# Shaping a minibinder against a DUF5666 domain-containing protein

Let's begin with an alanine in a short helix of the target. The starting binder meets it in two ways at once, hydrogen bonding to its backbone and pressing side chains against it. Our target is a DUF5666 domain-containing protein from an Acidobacteriota bacterium, and our binder is an 89-residue minibinder. Every structure and every effect on binding here is computed by a prediction model, not measured in a laboratory.

The target sequence: MKPARVFRAIGLFLLLAGPSLHAACTSATAAGTFGFTTTGTLILPSGPVPVGAVGLITFQLNGDVSGNQDRSVGGIFAHETITGTRTVNRDCTISLLANVFDSSGTLVRTSTIAGVLVNNGKQIRGIFETVVLANGVSLDSVLTVDADRVQGHAQ

The starting binder: MTEDEIYDEAEKYATEIHEELKKYGFTNPWLTGSYLDEDGNIVLKWEAEFKGKPTTLYFEIIDDKIYIYAEDYGVENMTFEELKELYEQ

Predicted starting complex, target first:
Amino acid sequence: MKPARVFRAIGLFLLLAGPSLHAACTSATAAGTFGFTTTGTLILPSGPVPVGAVGLITFQLNGDVSGNQDRSVGGIFAHETITGTRTVNRDCTISLLANVFDSSGTLVRTSTIAGVLVNNGKQIRGIFETVVLANGVSLDSVLTVDADRVQGHAQ
Amino acid sequence: MTEDEIYDEAEKYATEIHEELKKYGFTNPWLTGSYLDEDGNIVLKWEAEFKGKPTTLYFEIIDDKIYIYAEDYGVENMTFEELKELYEQ
């Protein structure tokens, strides 16, 4: 299909089966900056607590992750920074490890997130697998992430 | 090539192309598609920006060499240096 204009010389009339790679995601498919929203519930010993967050996250080619978010948990607001790593699989699934820091630079929690690249890498849909507080306490959660690629953002 | 070999080669060249594009002044490059051409060679479709303007580029891999097609200008068979010069005009 594209770019079929790159031809070799004489003898080019092959029986053409214009095959394509399906679900051909690589690390470069996810490279760039995404705006995201996280929504759902943390399940505390005291009961479920609603969560909302919005932020920016940048995926480097080498798998490094950086970003920031504004997060409300039960109405308690915090501005946070994110570091981490991610892996992109051939089937366009993503694994993300996120380390989250408060405004003073102290690690407050880590999370693993499973996701999938859709719409040719323009969007990510994800769900939290783990939430572990800095003191080692694991929290149950039902948290989803929707992310859209941000065009024109220099990185 | 087996399917596994095609994916491995696509990953290898996507990494190289990403690094070269940034080196030559293209920002925010990402891979938006991959497929085989009519001769069975891997073709990688890229979006990026140059001086803030969107660009669309195709890279065909033939005998371990990268062949560049700049869709915005309809120009093919250039080096990364020549690609930069094309977009600087």
């Amino acid at each position: 299909m594209k770019p079929a204009r790159v031809f070799r010389a004489i003898g080019l009339f092959l029986l053409l089966a214009g095959p394509s790679l399906h679900a051909a995601c690589t690390s470069a498919t996810a490279a760039g900056t995404f705006g995201f929203t996280t929504t759902g519930t943390l399940i505390l010993p005291s009961g479920p607590v609603p969560v909302g967050a919005v932020g920016l996250i940048t995926f480097q080619l080498n798998g490094d992750v950086s970003g920031n978010q504004d997060r409300s948990v039960g109405g308690i607001f915090a501005h946070e920074t994110i570091t981490g790593t991610r892996t992109v699989n051939r089937d366009c699934t993503i694994s993300l490890l996120a380390n989250v820091f408060d405004s003073s630079g102290t690690l407050v929690r880590t999370s693993t997130i499973a996701g999938v690249l859709v719409n040719n890498g323009k969007q990510i849909r994800g769900i939290f697998e783990t939430v572990v507080l800095a003191n080692g306490v694991s929290l149950d959660s039902v948290l989803t992430v929707d992310a859209d690629r941000v065009q024109g953002h220099a990185q | 090539m087996t399917e596994d070999e095609i994916y491995d080669e696509a990953e290898k060249y996507a990494t190289e192309i990403h690094e070269e594009l940034k080196k030559y002044g293209f920002t925010n490059p990402w891979l938006t598609g991959s497929y085989l051409d009519e001769d069975g060679n891997i073709v990688l479709k890229w979006e990026a920006e140059f001086k803030g303007k969107p660009t669309t580029l195709y890279f065909e891999i033939i005998d371990d060499k990268i062949y560049i097609y700049a869709e915005d200008y309809g120009v093919e068979n250039m080096t990364f240096e020549e690609l930069k010069e094309l977009y600087e005009q």

At the outset, the binder's first helix runs past target Arg90, Thr26, Ser27 and Leu61. Its first strand pairs with that alanine, Ala28, and its third reaches target Val6. All substitutions are in the binder.

## Across the binder's strands

Our first mutant changes proline 54 to glycine, and the predicted interface becomes neither stronger nor weaker. Neither residue keeps contact with the target from this spot on the third strand, so we stay with the starting design.

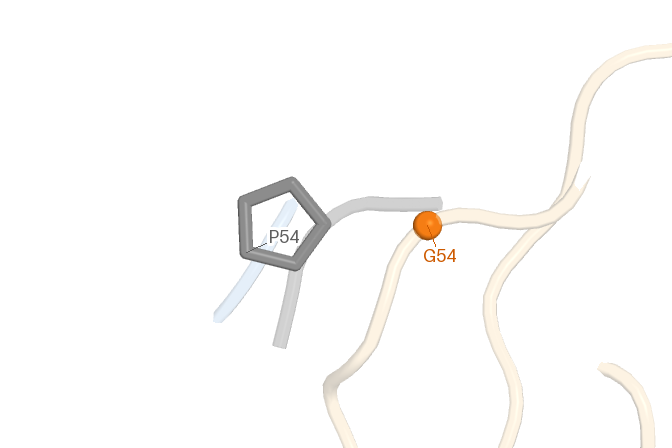
Proline 54 to glycine, with no target residue near enough to draw; close-ups show old side chains in gray, new ones in orange and target residues in blue. Throughout, dashed lines are the polar contacts of just the one model drawn; the text goes by what most predictions agree on, which may be fewer bonds.

Changing glutamate 76 to glutamine leaves predicted binding about the same. On the fifth strand, glutamate only grazes target Arg5, whereas glutamine hydrogen bonds to its backbone and rests against target Val6. Salt bridges also appear elsewhere, yet the added contacts bring no clear benefit, and glutamate stays.

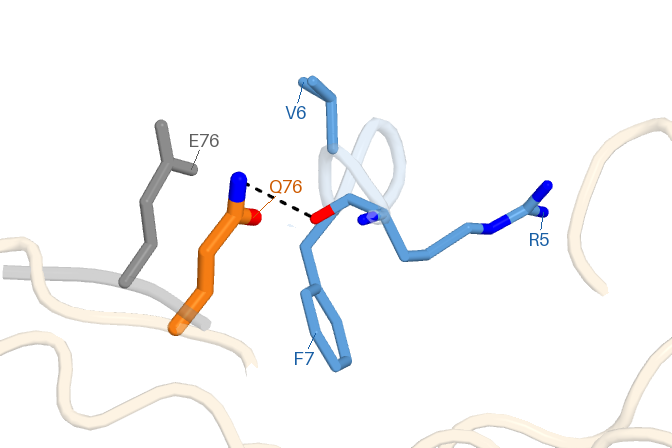
Glutamate 76 to glutamine, beside target Arg5, Val6 and Phe7.

With tryptophan 30 changed to tyrosine, the binder improves in predicted binding. On the first strand, tryptophan lies against target Lys122 and Arg149, while tyrosine keeps only Arg149. Perhaps a smaller ring with a polar tip suits these charged neighbours. This becomes the best design so far.

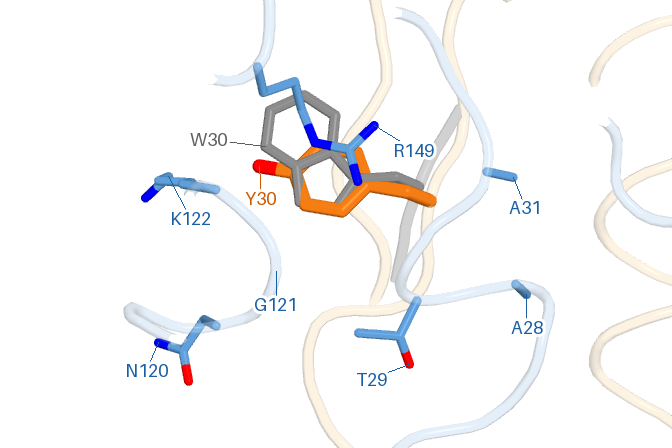
Tryptophan 30 to tyrosine, with target residues including Lys122 and Arg149.

When we change isoleucine 68 to tryptophan, the interface is expected to weaken. This fourth-strand position loses its light touch on target Phe7, and binder Glu60 loses Phe7 too. The bulky ring may disturb the local fit, so we keep isoleucine.

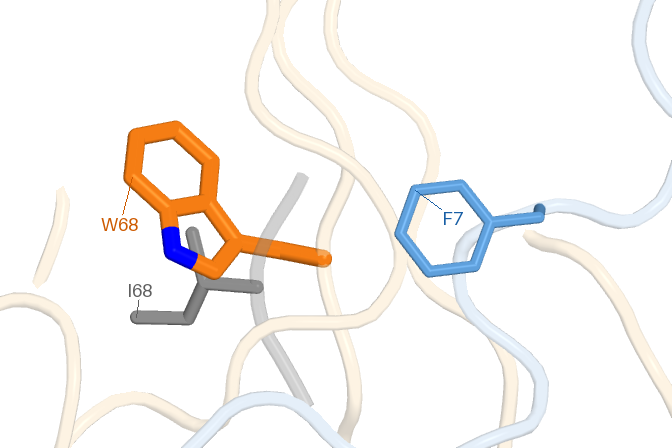
Isoleucine 68 to tryptophan, near target Phe7.

## The helix and sheet together

The next mutant combines glutamate 3 to leucine, histidine 18 to isoleucine, glutamate 60 to serine and isoleucine 62 to valine, and it weakens predicted binding. Beforehand, binder His18 rests on target Leu61 and binder Glu60 on target Val6 and Phe7, while the other two make only glancing contact. Afterwards the binder cannot be placed reliably, so we drop the set without blaming any one member.

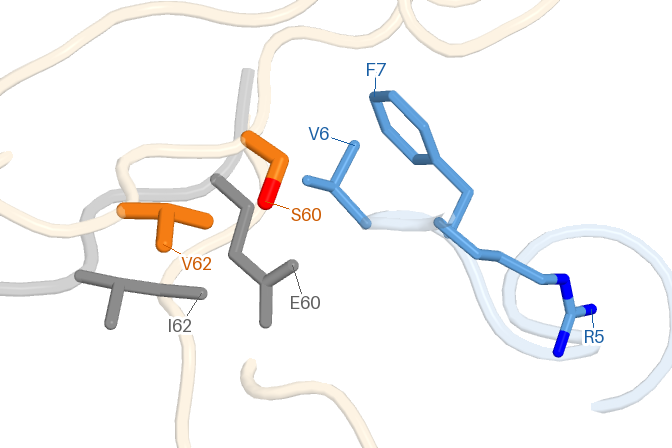
Glutamate 60 to serine and isoleucine 62 to valine, near target Arg5, Val6 and Phe7.

Carrying glutamate 3 to aspartate, alanine 14 to tyrosine, glycine 33 to methionine and glutamate 60 to tryptophan, the binder is severely impaired in predicted binding. Binder Ala14 sits close to target Thr26 and Ala28, where tyrosine might be crowded. But the mutant's placement is too uncertain for contacts to tell us, and we keep none of these.

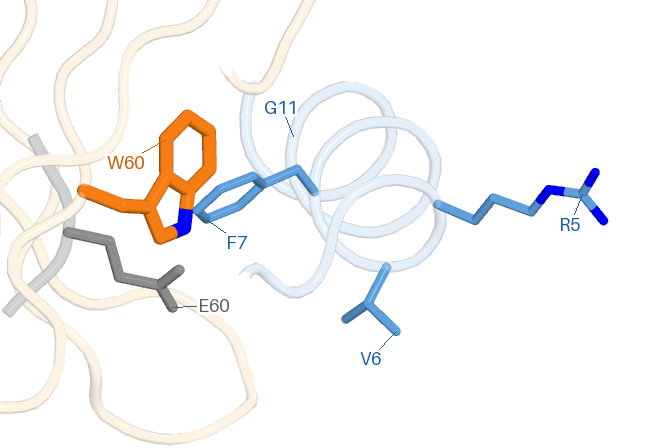
Glutamate 60 to tryptophan, near target Arg5, Val6, Phe7 and Gly11.

## Along the first strand

Change leucine 31 to glutamine, and the modelled interface becomes much stronger. Both residues lie against target Thr26 and Ala28 and share a backbone hydrogen bond with Ala28, but glutamine adds a hydrogen bond to Thr26. Nearby, binder Glu11 gains a hydrogen bond to target Ser27, and binder Ala14 settles against target Thr26. An amide plausibly suits the threonine's hydroxyl as leucine cannot. We carry it forward.

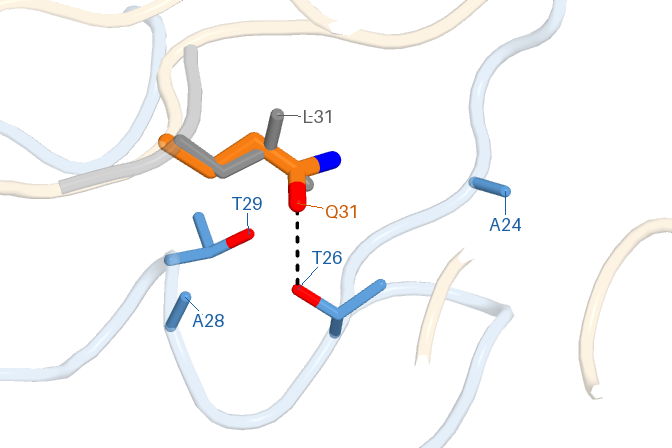
Leucine 31 to glutamine, with target Ala24, Thr26, Ala28 and Thr29.

Changing leucine 36 to glutamate weakens computed binding. The position merely trades a brush with target Ser20 for one with Pro19, but the binder's helix loses some of its new packing around target Thr26 and Ser27. The cost may be indirect, and leucine stays.

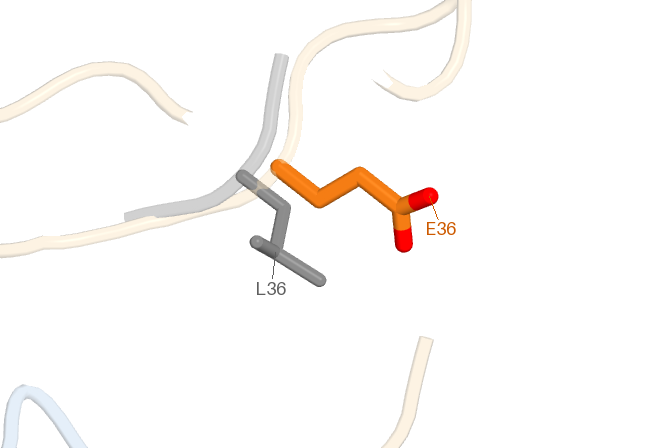
Leucine 36 to glutamate, with no target residue close enough to show.

With tyrosine 30 changed back to tryptophan, the binder is predicted to bind less well than the best design so far. The larger ring reaches target Asn120, Gly121 and Lys122 as well as Arg149, but binder Ala14 and Gln31 lose their packing against target Thr26. Wider contact here seems to compromise the fit next door, so we keep tyrosine.

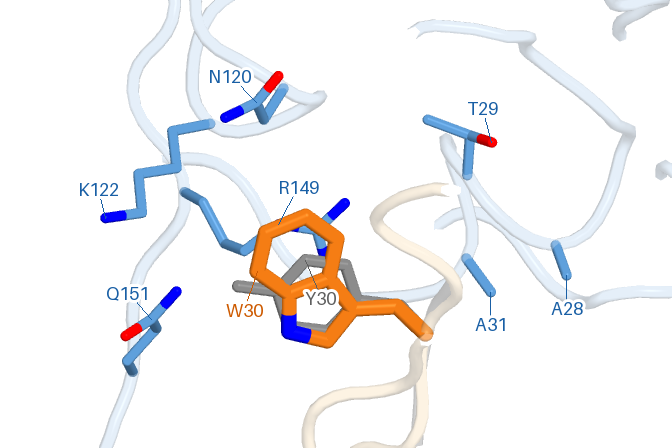
Tyrosine 30 to tryptophan, with target residues including Asn120, Lys122 and Arg149.

## The sheet and the target's N-terminal region

When we change glutamate 76 to proline, the predicted interface becomes much weaker. In the best design so far, this glutamate leans on target Val6 and Phe7 and hydrogen bonds to the Phe7 backbone. Proline loses all of that, possibly because its rigid ring and missing amide hydrogen suit a strand poorly. We discard it.

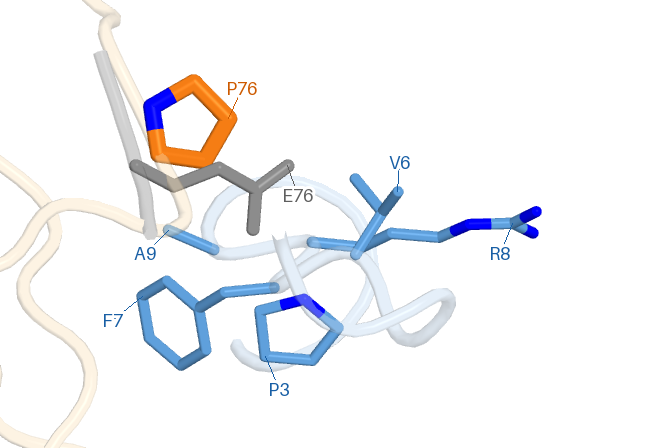
Glutamate 76 to proline, with target residues including Val6 and Phe7.

Changing leucine 36 to phenylalanine weakens modelled binding. The faint contact with target Ser20 disappears and, as with glutamate here, binder Glu49 no longer rests against target Gly152. These small changes don't fully explain the result, but leucine outperforms both alternatives and remains.

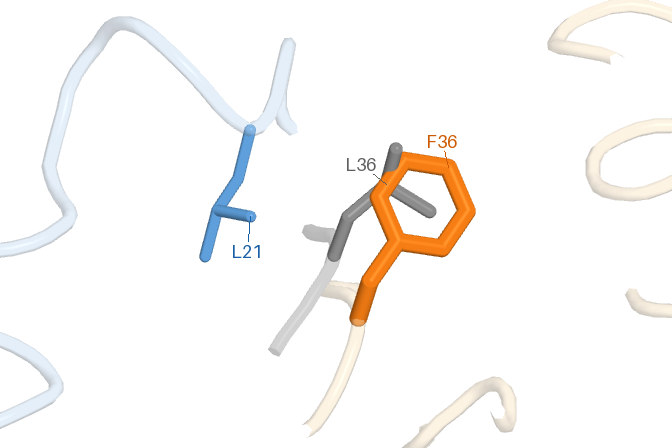
Leucine 36 to phenylalanine, near target Leu21.

Carrying glutamate 60 to lysine, the binder is impaired in predicted binding. Glutamate has no lasting target contact at this stage, and lysine only skims target Phe13. However, the binder shifts, and its Glu11, Ala14 and Gln31 lose packing around target Thr26 and Ser27. Reversing the charge may encourage a poorer placement, so glutamate stays.

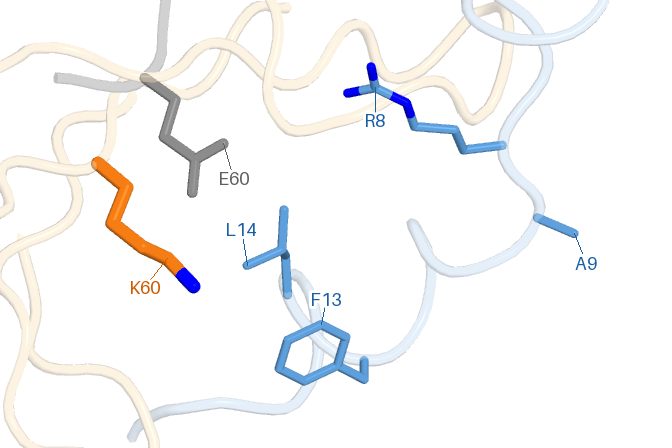
Glutamate 60 to lysine, near target Arg8, Ala9, Phe13 and Leu14.

Change tryptophan 46 to phenylalanine, and the interface is expected to grow stronger. Both rings reach from the second strand to target Ala28, and no new contact explains the gain. Perhaps the smaller ring covers alanine's methyl group more comfortably. We adopt it.

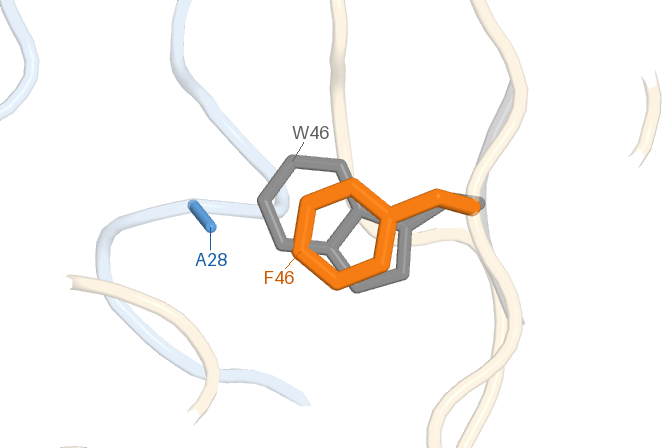
Tryptophan 46 to phenylalanine, beside target Ala28.

## Around the rim

Together, alanine 10 to methionine, asparagine 28 to aspartate, proline 54 to glycine and glutamate 76 to serine strengthen predicted binding. Binder Met10 grazes target Ala24 as well as Thr26, binder Asp28 gives up asparagine's hydrogen bond to the target's His153 backbone, and position 54 remains out of contact. Binder Ser76 rests on target Phe7, replacing glutamate's bond to that backbone and its contact with target Val6.

The binder also shifts, and its Ser34 gains a hydrogen bond to the backbone of target Ala24. The new seating may be what helps, but we cannot credit a single substitution. All four go forward.

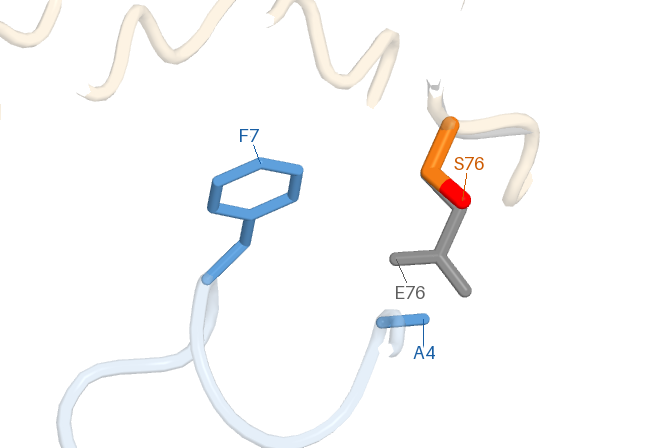
Glutamate 76 to serine, near target Ala4 and Phe7, with the old binder laid onto the new pose.

With glutamate 60 changed to tyrosine, the binder is essentially unchanged in predicted binding. Contact moves from target Val6 to Phe7 and Ala9, apparently an even trade, and we keep glutamate.

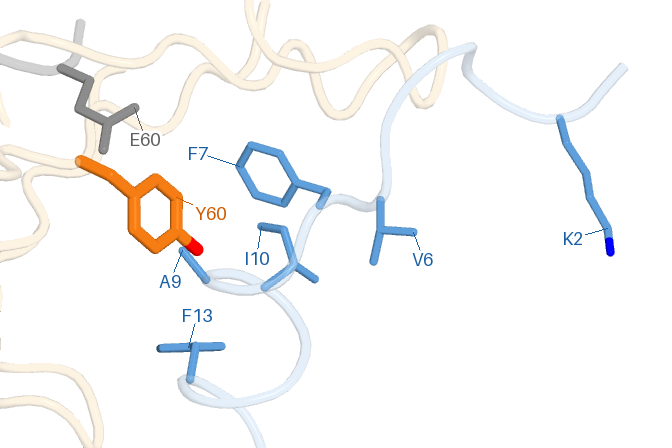
Glutamate 60 to tyrosine, with target residues including Val6, Phe7 and Ala9.

## The face of the first helix

Change glutamate 11 to arginine, and the computed interface becomes weaker. Glutamate hydrogen bonds to both the backbone and side chain of target Ser27, while arginine keeps only the contact with target Thr26. A carboxylate generally suits the start of a helix, where Ser27 sits, and arginine cannot accept such bonds. Binder Tyr7 gains hydrogen bonds elsewhere, seemingly too little compensation, so glutamate stays.

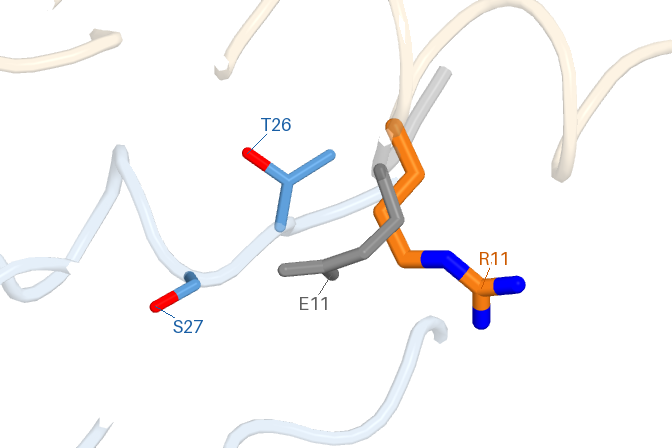
Glutamate 11 to arginine, beside target Thr26 and Ser27.

Combining glutamate 3 to aspartate, glutamate 11 to leucine, glutamate 71 to valine and asparagine 77 to methionine weakens predicted binding. Position 3 still only brushes target Arg90, and loop positions 71 and 77 remain without stable contacts. Leucine, like arginine, loses the bonds to target Ser27. The binder also shifts, breaking the salt bridge from its Glu47 to target Lys122. Position 11 is a reasonable suspect, though this mutant doesn't isolate it, and we drop the set.

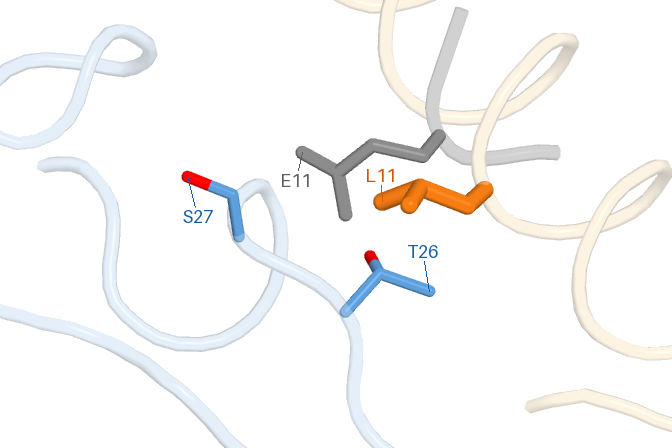
Glutamate 11 to leucine, beside target Thr26 and Ser27.

## The interface as a whole

The best design overall carries Met10, Asp28, Tyr30, Gln31, Phe46, Gly54 and Ser76, and it is predicted to bind far better than the start, with a confidently modelled interface.

Its sequence: MTEDEIYDEMEKYATEIHEELKKYGFTDPYQTGSYLDEDGNIVLKFEAEFKGKGTTLYFEIIDDKIYIYAEDYGVSNMTFEELKELYEQ

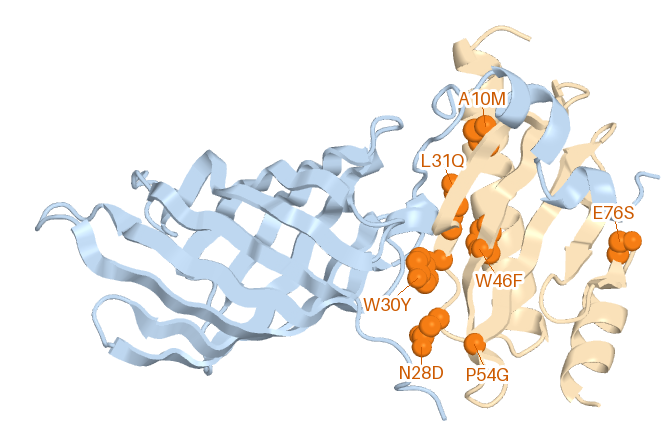
The final complex, with the target in pale blue, the binder in pale orange and side chains that differ from the start as orange spheres.

So what does this target want? Above all, the predictions favor a close, polar fit to its Thr26, Ser27 and Ala28. That means glutamine at binder position 31, hydrogen bonding to target Thr26 while its backbone pairs with Ala28, and glutamate at binder position 11, accepting bonds from target Ser27.

They also favor single aromatic rings over tryptophan at two places. Binder Phe46 covers target Ala28, and binder Tyr30 lies against target Arg149, hydrogen bonding to target Lys122 in the final model. Around this centre, binder Asp4 and Glu47 form salt bridges with target Arg90 and Lys122 respectively, and binder His18 rests on target Leu61, though none of these is tested alone.

The predictions argue against proline at binder position 76, tryptophan at 68, lysine at 60, arginine at 11, and glutamate or phenylalanine in place of leucine at 36. More broadly, they discourage gaining contacts at the edges at the expense of the fit around target Thr26 and Ser27.